Researcher: One leucine on a helix of our target, the regulatory protein RecX from Bacteroidota, lies against two hydrophobic side chains of the starting design, a 66-residue minibinder.

The target sequence is: MPARNDLQKWALEMERFCAYQERSTYEIVVKLNRKKVDKEHINDIISHLKANNFLNEPRFVEAYVRGKCNIKGWGPHKIKAGLKAHKISEELIKSGLGNLKLTDQTQLLNAWLNKKRAALRNEPEGPKKTAKIIRFLLSKGFEMPAIMDLVKTS

The starting binder is: VSLAEVLFDDDDDDDDDDDDDEAGRDANRELKKYIRKELARFADYFFTHGDFETGRIAFRLLLAAL

Computed backbone of the complex, before any changes:
């Protein structure tokens, strides 16, 4: 059984961890499991962090969606996959993805297409090149109808 | 060169956000499930609606994802 000072130490470490950037509950669980903190104490620390607004999953989702879209250029399905991996509820995921603007997503898809075509400029036109492009755009989390519409018109 | 090699070739992925933690690995697995489901649905849709070239591309991508 860990001492009372250890519990307080872990709680303070998690407060700093949350202050550095928005965190998911899942990230807290993983970090505390690596320190071999038992489940009951992990739950107490999470409750403390939420009660004092160090941990807030809607804020995490908003920051995650904005960051992945604006910095990494991810489409909605890669962002969704990441949020699912953080054990975020489907309701919060739907709400967070609802903040994405269609025009920004279309511009981003076009930018990825142009970049991939430039990278493949030495490959002959044909189904092999087209398949590489489609796979790449799917891997960025964009939807097949948008990909096919763009690839067919350009 | 097989279609699987074309589609899952390691030779260049401009996306460098490999996440070594468990959440990143889980996200990659979830995205692959999404891609397989989308390709199956679109292959079926395009074959059913007579766009056989698009259907064939989607089907070949699906086979490579299996």
């Amino acid at each position: 059984m860990p001492a009372r000072n250890d519990l307080q130490k872990w709680a303070l470490e998690m407060e700093r961890f949350c202050a550095y950037q928005e965190r998911s509950t899942y990230e807290i669980v993983v970090k505390l499991n690596r320190k071999k903190v038992d489940k009951e104490h992990i739950n107490d620390i999470i409750s403390h962090l939420k009660a004092n607004n160090f941990l807030n999953e809607p804020r995490f989702v908003e920051a995650y969606v904005r960051g992945k879209c604006n910095i990494k250029g991810w489409g909605p399905h890669k962002i969704k996959a990441g949020l699912k991996a953080h054990k975020i509820s489907e309701e919060l995921i739907k709400s967070g993805l609802g903040n994405l603007k269609l025009t920004d997503q279309t511009q981003l898809l076009n930018a990825w297409l142009n970049k991939k075509r430039a990278a493949l400029r030495n490959e002959p036109e044909g189904p092999k090149k087209t398949a590489k492009i489609i796979r790449f755009l799917l891997s960025k989390g964009f939807e097949m109808p948008a990909i096919m519409d763009l690839v067919k018109t350009s | 060169v097989s279609l699987a090699e074309v589609l899952f070739d390691d030779d260049d992925d401009d996306d460098d956000d490999d996440d070594d933690d468990e959440a990143g690995r889980d996200a990659n697995r979830e995205l692959k499930k999404y891609i397989r489901k989308e390709l199956a649905r679109f292959a079926d849709y395009f074959f059913t609606h007579g766009d056989f070239e698009t259907g064939r591309i989607a089907f070949r991508l699906l086979l490579a994802a299996l």

What surrounds that leucine?

Modeller: It is target Leu138, met by Ile35 and Leu39 of the binder's second helix. That helix also runs past target His77, Lys78, Ala81 and Ala85, while the third reaches target Ala131 and Ile134. All structures and binding effects here are computed, not measured at the bench.

Researcher: What does p.Leu7Pro do in the binder's first helix?

Modeller: Predicted affinity is essentially unchanged, so the starting design remains the reference, our best so far. Leucine rests against target Arg135, whereas proline has no lasting partner and the binder shifts. That contact appears dispensable.

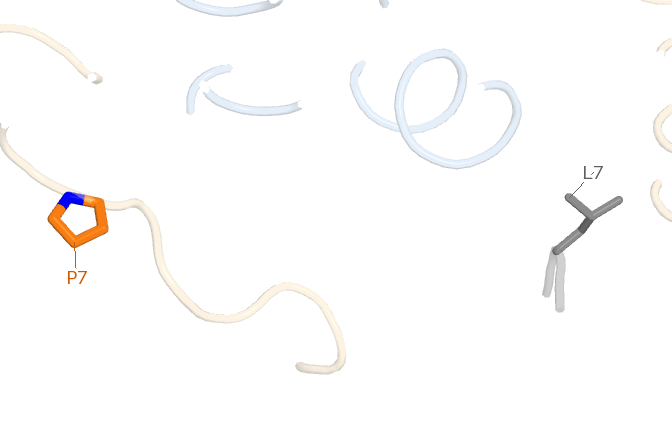
The site of p.Leu7Pro, old binder overlaid on the new pose, with the old side chain gray and the new orange; target residues, blue in close-ups, are too distant to appear. In every panel, a dashed line is a polar contact in that particular model; the description keeps to bonds found in a majority of the models.

Researcher: And p.Asp14Tyr, in the acidic loop?

Modeller: Computed binding stays level, and the mutation is dropped. Aspartate grazes target Lys140; tyrosine, in a shifted pose, only brushes target Arg135, which binder Leu7 leaves. The ring finds little surface to cover.

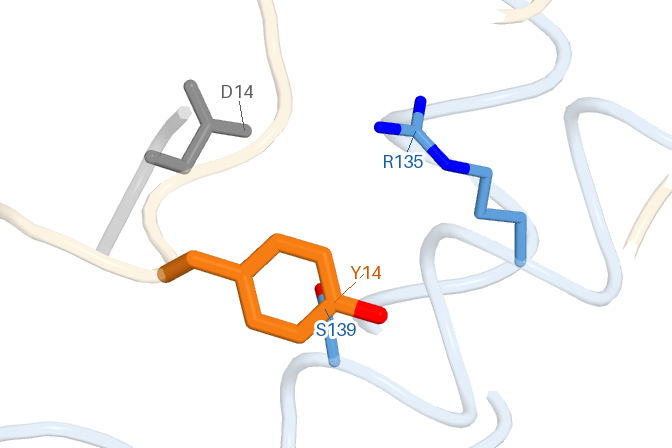
Overlay for p.Asp14Tyr, with target Arg135 and Ser139.

Researcher: Further along the loop, what about p.Asp17Thr?

Modeller: The modelled interaction is about as strong as before. The binder moves and a faint contact with target Lys72 disappears, suggesting that this charge contributes little.

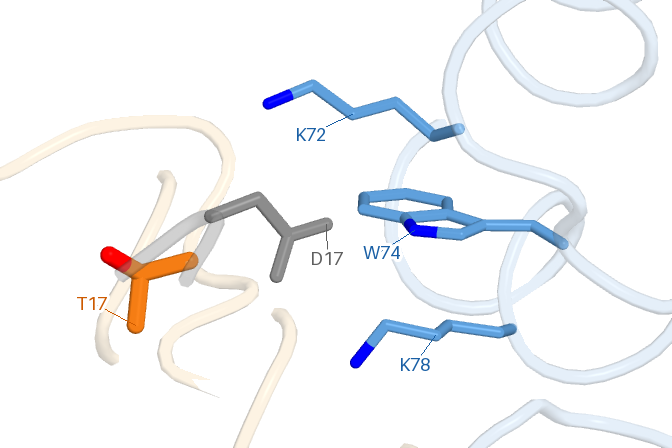
The p.Asp17Thr site with target Lys72, Trp74 and Lys78.

Researcher: And p.Asp17Ala?

Modeller: It is expected to make little difference, so the reference stands. Alanine also gives up target Lys72, while binder Val1 meets target Lys128 in the altered pose.

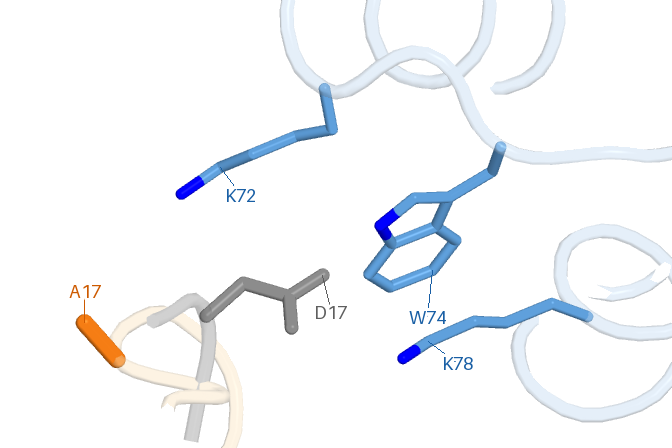
The p.Asp17Ala site with target Lys72, Trp74 and Lys78.

Researcher: What happens with p.Ala23Val, early in the second helix?

Modeller: Predicted affinity increases, and this mutant becomes the reference. Alanine hardly reaches target Tyr26, Ala85 and His86, but valine nestles against all three. Its two extra methyl groups probably fill spare room. As the binder adjusts, its Glu30 also meets target Lys84.

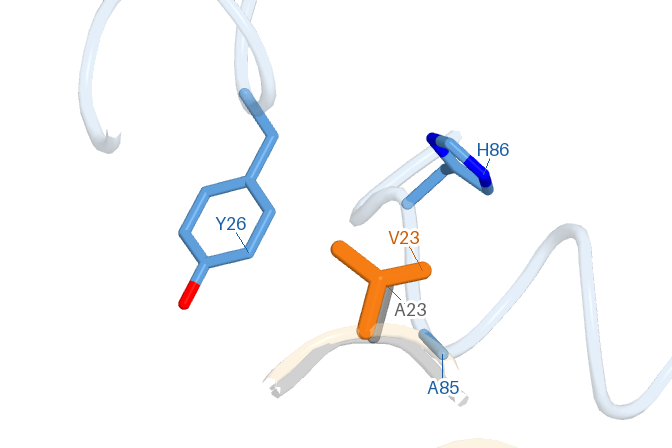
The p.Ala23Val site among target Tyr26, Ala85 and His86.

Researcher: How does p.Glu22His + p.Leu31Val fare in the same helix?

Modeller: Computed binding goes down. In the reference, binder Glu22 hydrogen-bonds to target Tyr26, and binder Leu31 lies against target Lys78 and Ser139. The mutant cannot be placed reliably, so its contacts are unknown, and either mutation could be responsible.

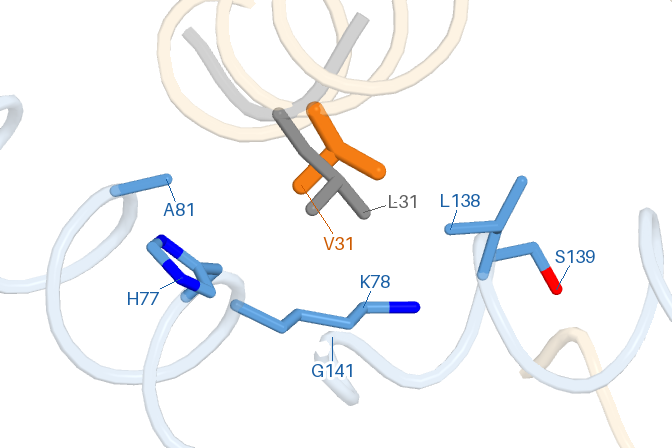
The p.Leu31Val site with target Lys78, Leu138 and Ser139.

Researcher: What about p.Ile57Tyr, in the third helix?

Modeller: Predicted affinity holds steady, and the reference is unchanged. The side chain trades target Thr130 and Ala131 for target Pro127. Other changes may cancel: binder Asp11 pairs with target Lys116 and binder Tyr34 bonds to the backbone of target Phe142, but binder Val6 and Asp51 lose target Lys128 and Lys152, respectively.

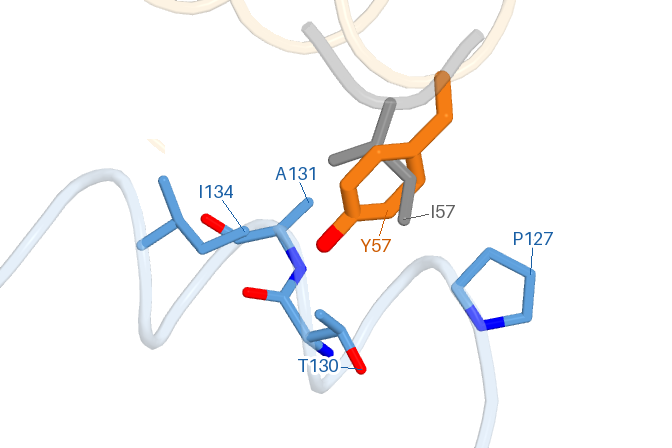
The p.Ile57Tyr site beside target Pro127, Thr130 and Ala131.

Researcher: And p.Glu38Val, in the second helix?

Modeller: That is expected to hurt. Glutamate only skims target Met144, and the mutant's placement is too uncertain for contacts to explain the result. Valine's poorer fit to helical geometry is one possibility.

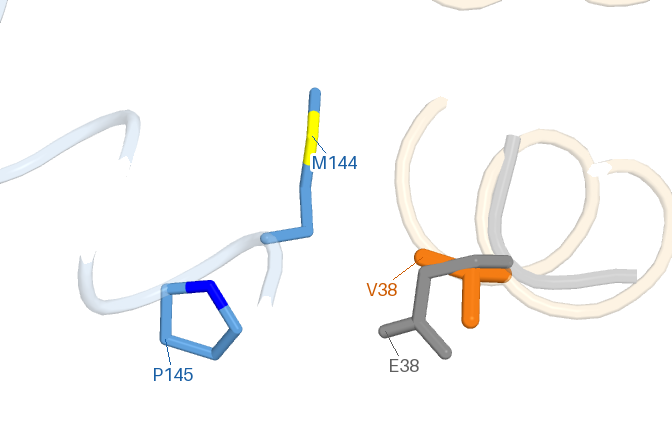
The p.Glu38Val site near target Met144 and Pro145.

Researcher: What comes of p.Ile57Tyr + p.Ala58Leu?

Modeller: The modelled interaction gets much stronger, and both mutations join Val23 in the reference. Binder Ala58 has no stable partner, whereas leucine reaches target Ala131 and Ile134. Binder Tyr57 lies against target Pro127 and Lys128 instead of Thr130 and Ala131. In the new pose, binder Ile35 adds target Arg135 and Ser139, and binder Tyr34 bonds to the backbone of target Phe142, though a few contacts elsewhere lapse. Since Tyr57 alone is neutral, the gain probably comes from leucine covering a hydrophobic patch, perhaps with the tyrosine's help.

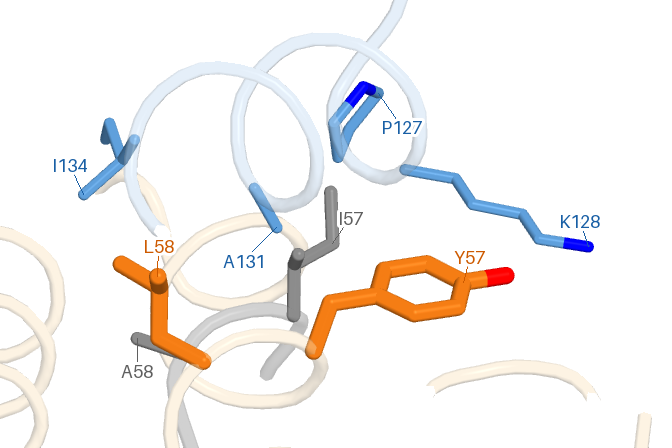
Overlay for p.Ile57Tyr + p.Ala58Leu, with target Pro127, Lys128, Ala131 and Ile134.

Researcher: How does p.Tyr34Asn + p.Leu61Gln compare with that?

Modeller: Predicted affinity decreases sharply. Asparagine still touches target His77 but loses the hydrogen bond to target Phe142, presumably being too short. Glutamine keeps leucine's neighbours, target Ala131 and Arg135, yet puts a polar amide where hydrocarbon sits in the reference. The pose moves too, and either mutation could contribute.

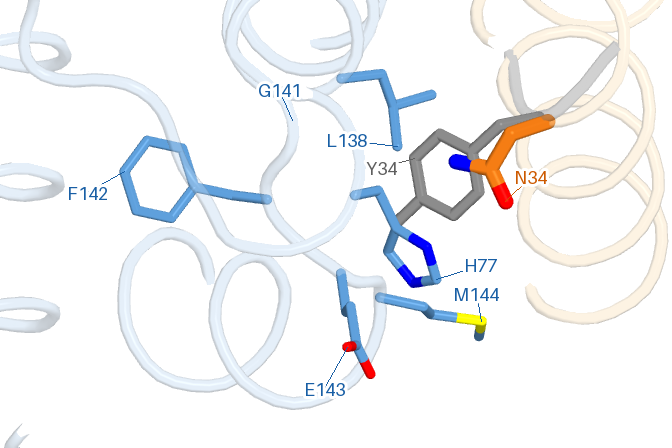
The p.Tyr34Asn site with target His77 and Phe142.

Researcher: And p.Ala27Ile + p.Leu31Asn, both in the second helix?

Modeller: Computed binding hardly moves, so neither is kept. Binder Ala27 makes only glancing contacts, while isoleucine reaches target Trp74, Lys78 and Gly82. Binder Asn31 retains target Lys78 and hydrogen-bonds to the backbone of target Ser139, but binder Glu30 leaves target Ala81. Gains and costs may balance.

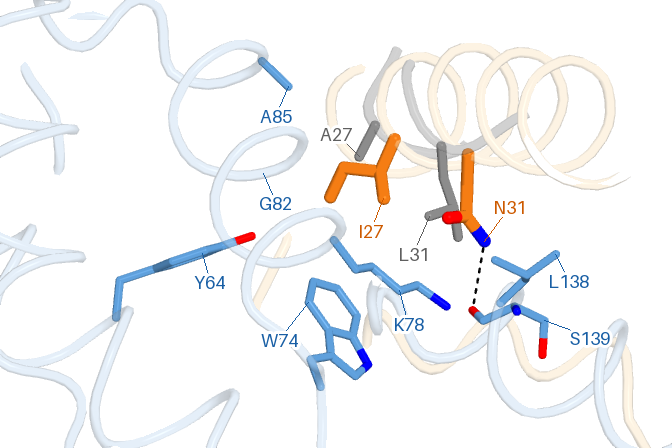
The p.Ala27Ile + p.Leu31Asn sites with target Trp74, Lys78, Gly82 and Ser139.

Researcher: Back in the loop, what does p.Asp19Glu do?

Modeller: It leaves predicted affinity about the same. Aspartate has no regular partner; the longer glutamate reaches target His86. The repositioned loop also forms salt bridges with target Arg34, Lys68 and Lys78. Such exposed pairs may gain little because water already solvates their charges.

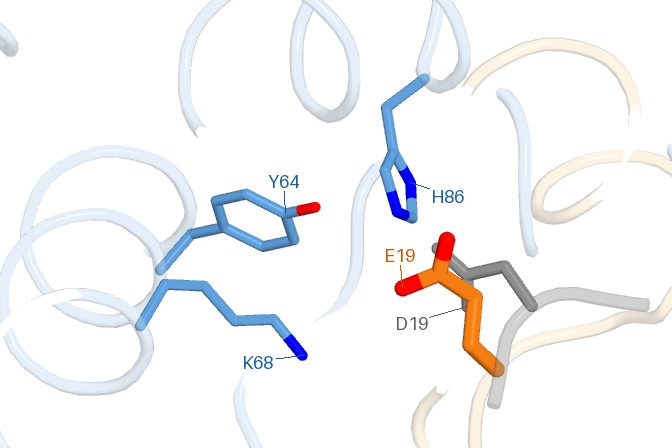
Overlay for p.Asp19Glu, with target Tyr64, Lys68 and His86.

Researcher: What about p.Glu5Asp + p.Tyr34Asn?

Modeller: The modelled interaction gets weaker. Binder position 5 stays unengaged, while Asn34 again keeps target His77 and loses the bond to target Phe142. That loss is the likelier cause, despite a new hydrogen bond from binder Glu38 to the backbone of target Met144.

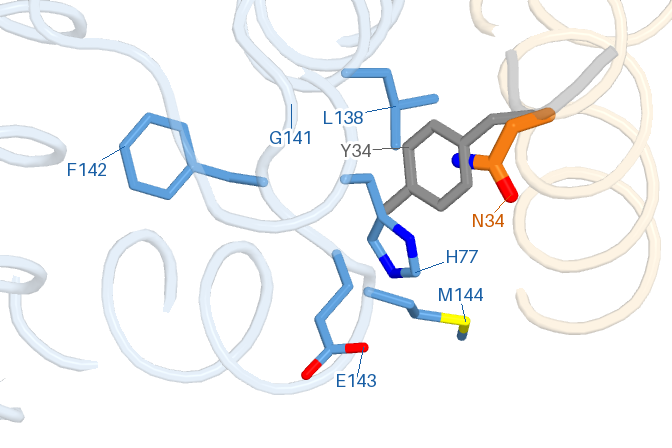
The p.Tyr34Asn site with target His77, Phe142 and Met144.

Researcher: And p.Leu58Tyr + p.Leu61Val, in the third helix?

Modeller: Computed binding goes down steeply. The two leucines cover target Ala131, Ile134 and Arg135 between them. Tyrosine merely brushes target Thr130 and Ile134, and valine holds nothing. As the binder shifts, its Phe42 leaves target Leu138 and Ile147, and its Arg41 leaves target Met144. Tyrosine may be too bulky, valine too short, or both.

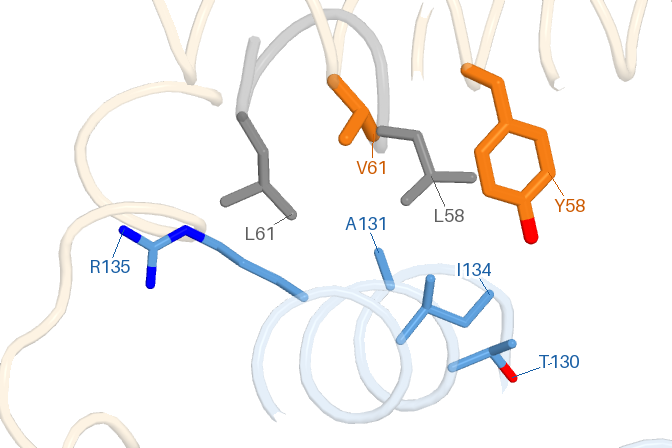
The p.Leu58Tyr + p.Leu61Val sites with target Thr130, Ala131, Ile134 and Arg135.

Researcher: What does p.Asp26Glu change in the second helix?

Modeller: It is expected neither to help nor to hurt. Both side chains touch target Ala85, and glutamate adds a salt bridge to target Lys87, apparently of little value. The reference keeps aspartate.

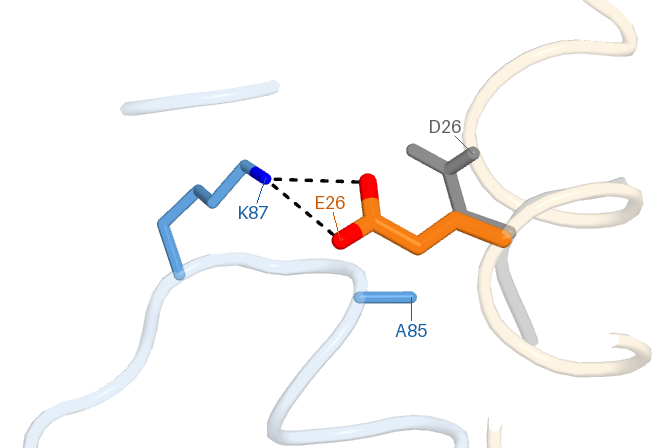
The p.Asp26Glu site beside target Ala85 and Lys87.

Researcher: How about p.Asp16Trp + p.Leu58Ala?

Modeller: There is a large decrease in predicted affinity. Tryptophan gives an unengaged loop position contacts with target Trp74 and Lys78, but alanine abandons target Ala131 and Ile134. Binder Arg41 and Phe42 again lose contacts, and the shift brings binder Asp19 near the like charge of target Glu27. Losing Leu58 fits the earlier pattern, although this pair does not isolate it.

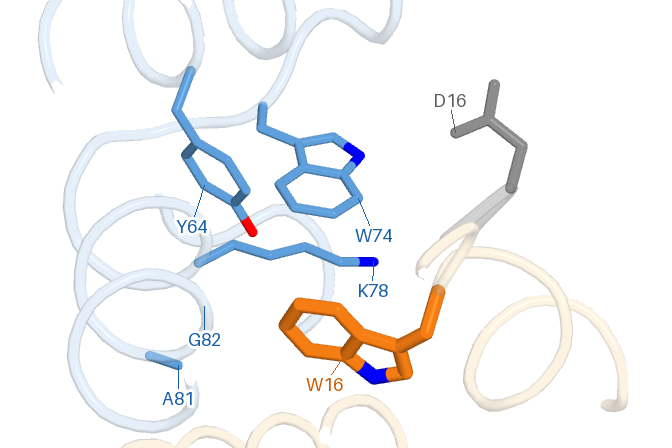
Overlay for p.Asp16Trp, with target Tyr64, Trp74 and Lys78.

Researcher: And p.Leu31Asn + p.Tyr57Leu?

Modeller: The modelled interaction gets far weaker. Binder Leu31 leans on target Lys78, whereas asparagine only grazes that area, this time without bonding to target Ser139. Binder Leu57 keeps target Pro127 and Lys128, but binder Leu61 loses target Ala131. Asn31 is tolerated alongside Ile27, so its effect may depend on its neighbours, or the tyrosine ring may matter.

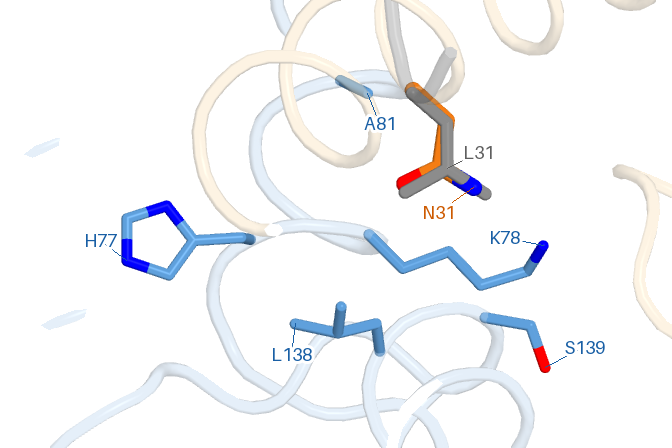
The p.Leu31Asn site with target His77, Lys78, Ala81 and Ser139.

Researcher: What happens with p.Leu31Val + p.Leu39Met?

Modeller: The pair is expected to hurt considerably. Valine retains target Lys78, while methionine meets target Arg135 instead of Leu138. The binder moves, its Asp26 and Glu30 leaving target Ala85 and Ala81. Both replacements are hydrophobic, so shape seems to matter, though their effects cannot be separated.

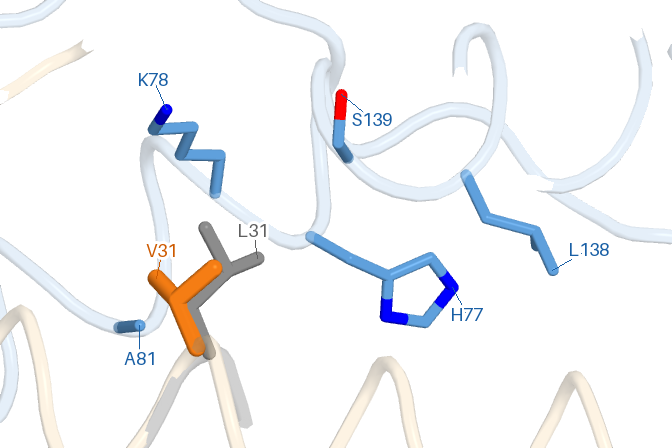
The p.Leu31Val site with target Lys78, Ala81 and Leu138.

Researcher: And p.Glu5Asp alone, in the first helix?

Modeller: Computed binding is much the same, and the reference stays. Neither side chain engages the target consistently. This points to p.Tyr34Asn as the cause of the decline when the two are combined.

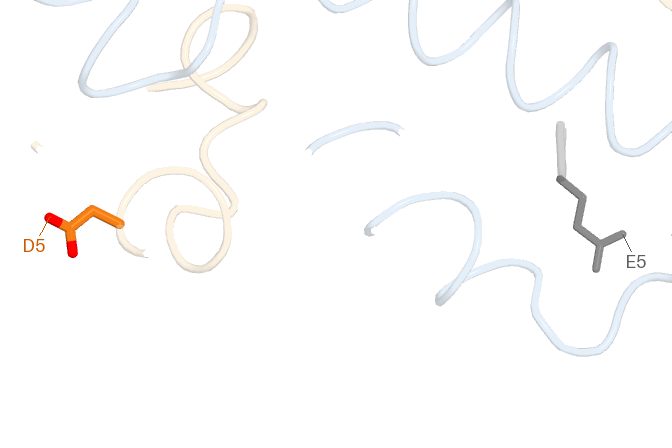
Overlay for p.Glu5Asp, with no target residue near enough to draw.

Researcher: Which design is best overall?

Modeller: The one carrying p.Ala23Val + p.Ile57Tyr + p.Ala58Leu. Its predicted affinity is far above the starting design's, and its interface is modelled with confidence.

Its sequence is: VSLAEVLFDDDDDDDDDDDDDEVGRDANRELKKYIRKELARFADYFFTHGDFETGRYLFRLLLAAL

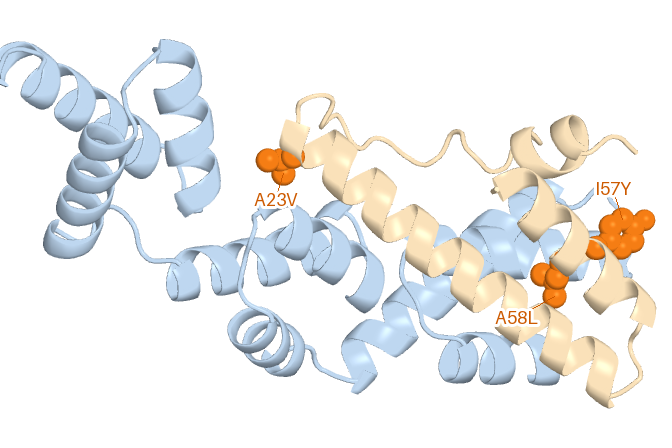
The final complex, target pale blue and binder pale orange, with p.Ala23Val + p.Ile57Tyr + p.Ala58Leu as orange spheres.

Researcher: So what does this target want from a binder?

Modeller: The predictions favor well-fitted hydrophobic side chains along two helices. On the binder's second helix, Val23 supplies a small branched group for target Tyr26, Ala85 and His86. Binder Tyr34 offers a ring to target His77 and a hydrogen bond to the backbone of target Phe142. Binder Leu31 rests on target Lys78, and binder Ile35, Leu39 and Phe42 surround target Leu138. The binder's aromatic Phe42, Tyr45 and Phe46 also cover target Met148, though no mutant tests them.

On the third helix, the predictions favor leucines at 58 and 61 over target Ala131, Ile134 and Arg135, with the clearest support for 58. Binder Tyr57 accompanies them against target Pro127 and Lys128.

They argue against replacing binder Tyr34 with a short polar residue or Glu38 with valine. From paired mutations, they also counsel caution about resizing the interface leucines or making them polar. Extra salt bridges and single changes in the acidic loop or first helix bring no predicted gain.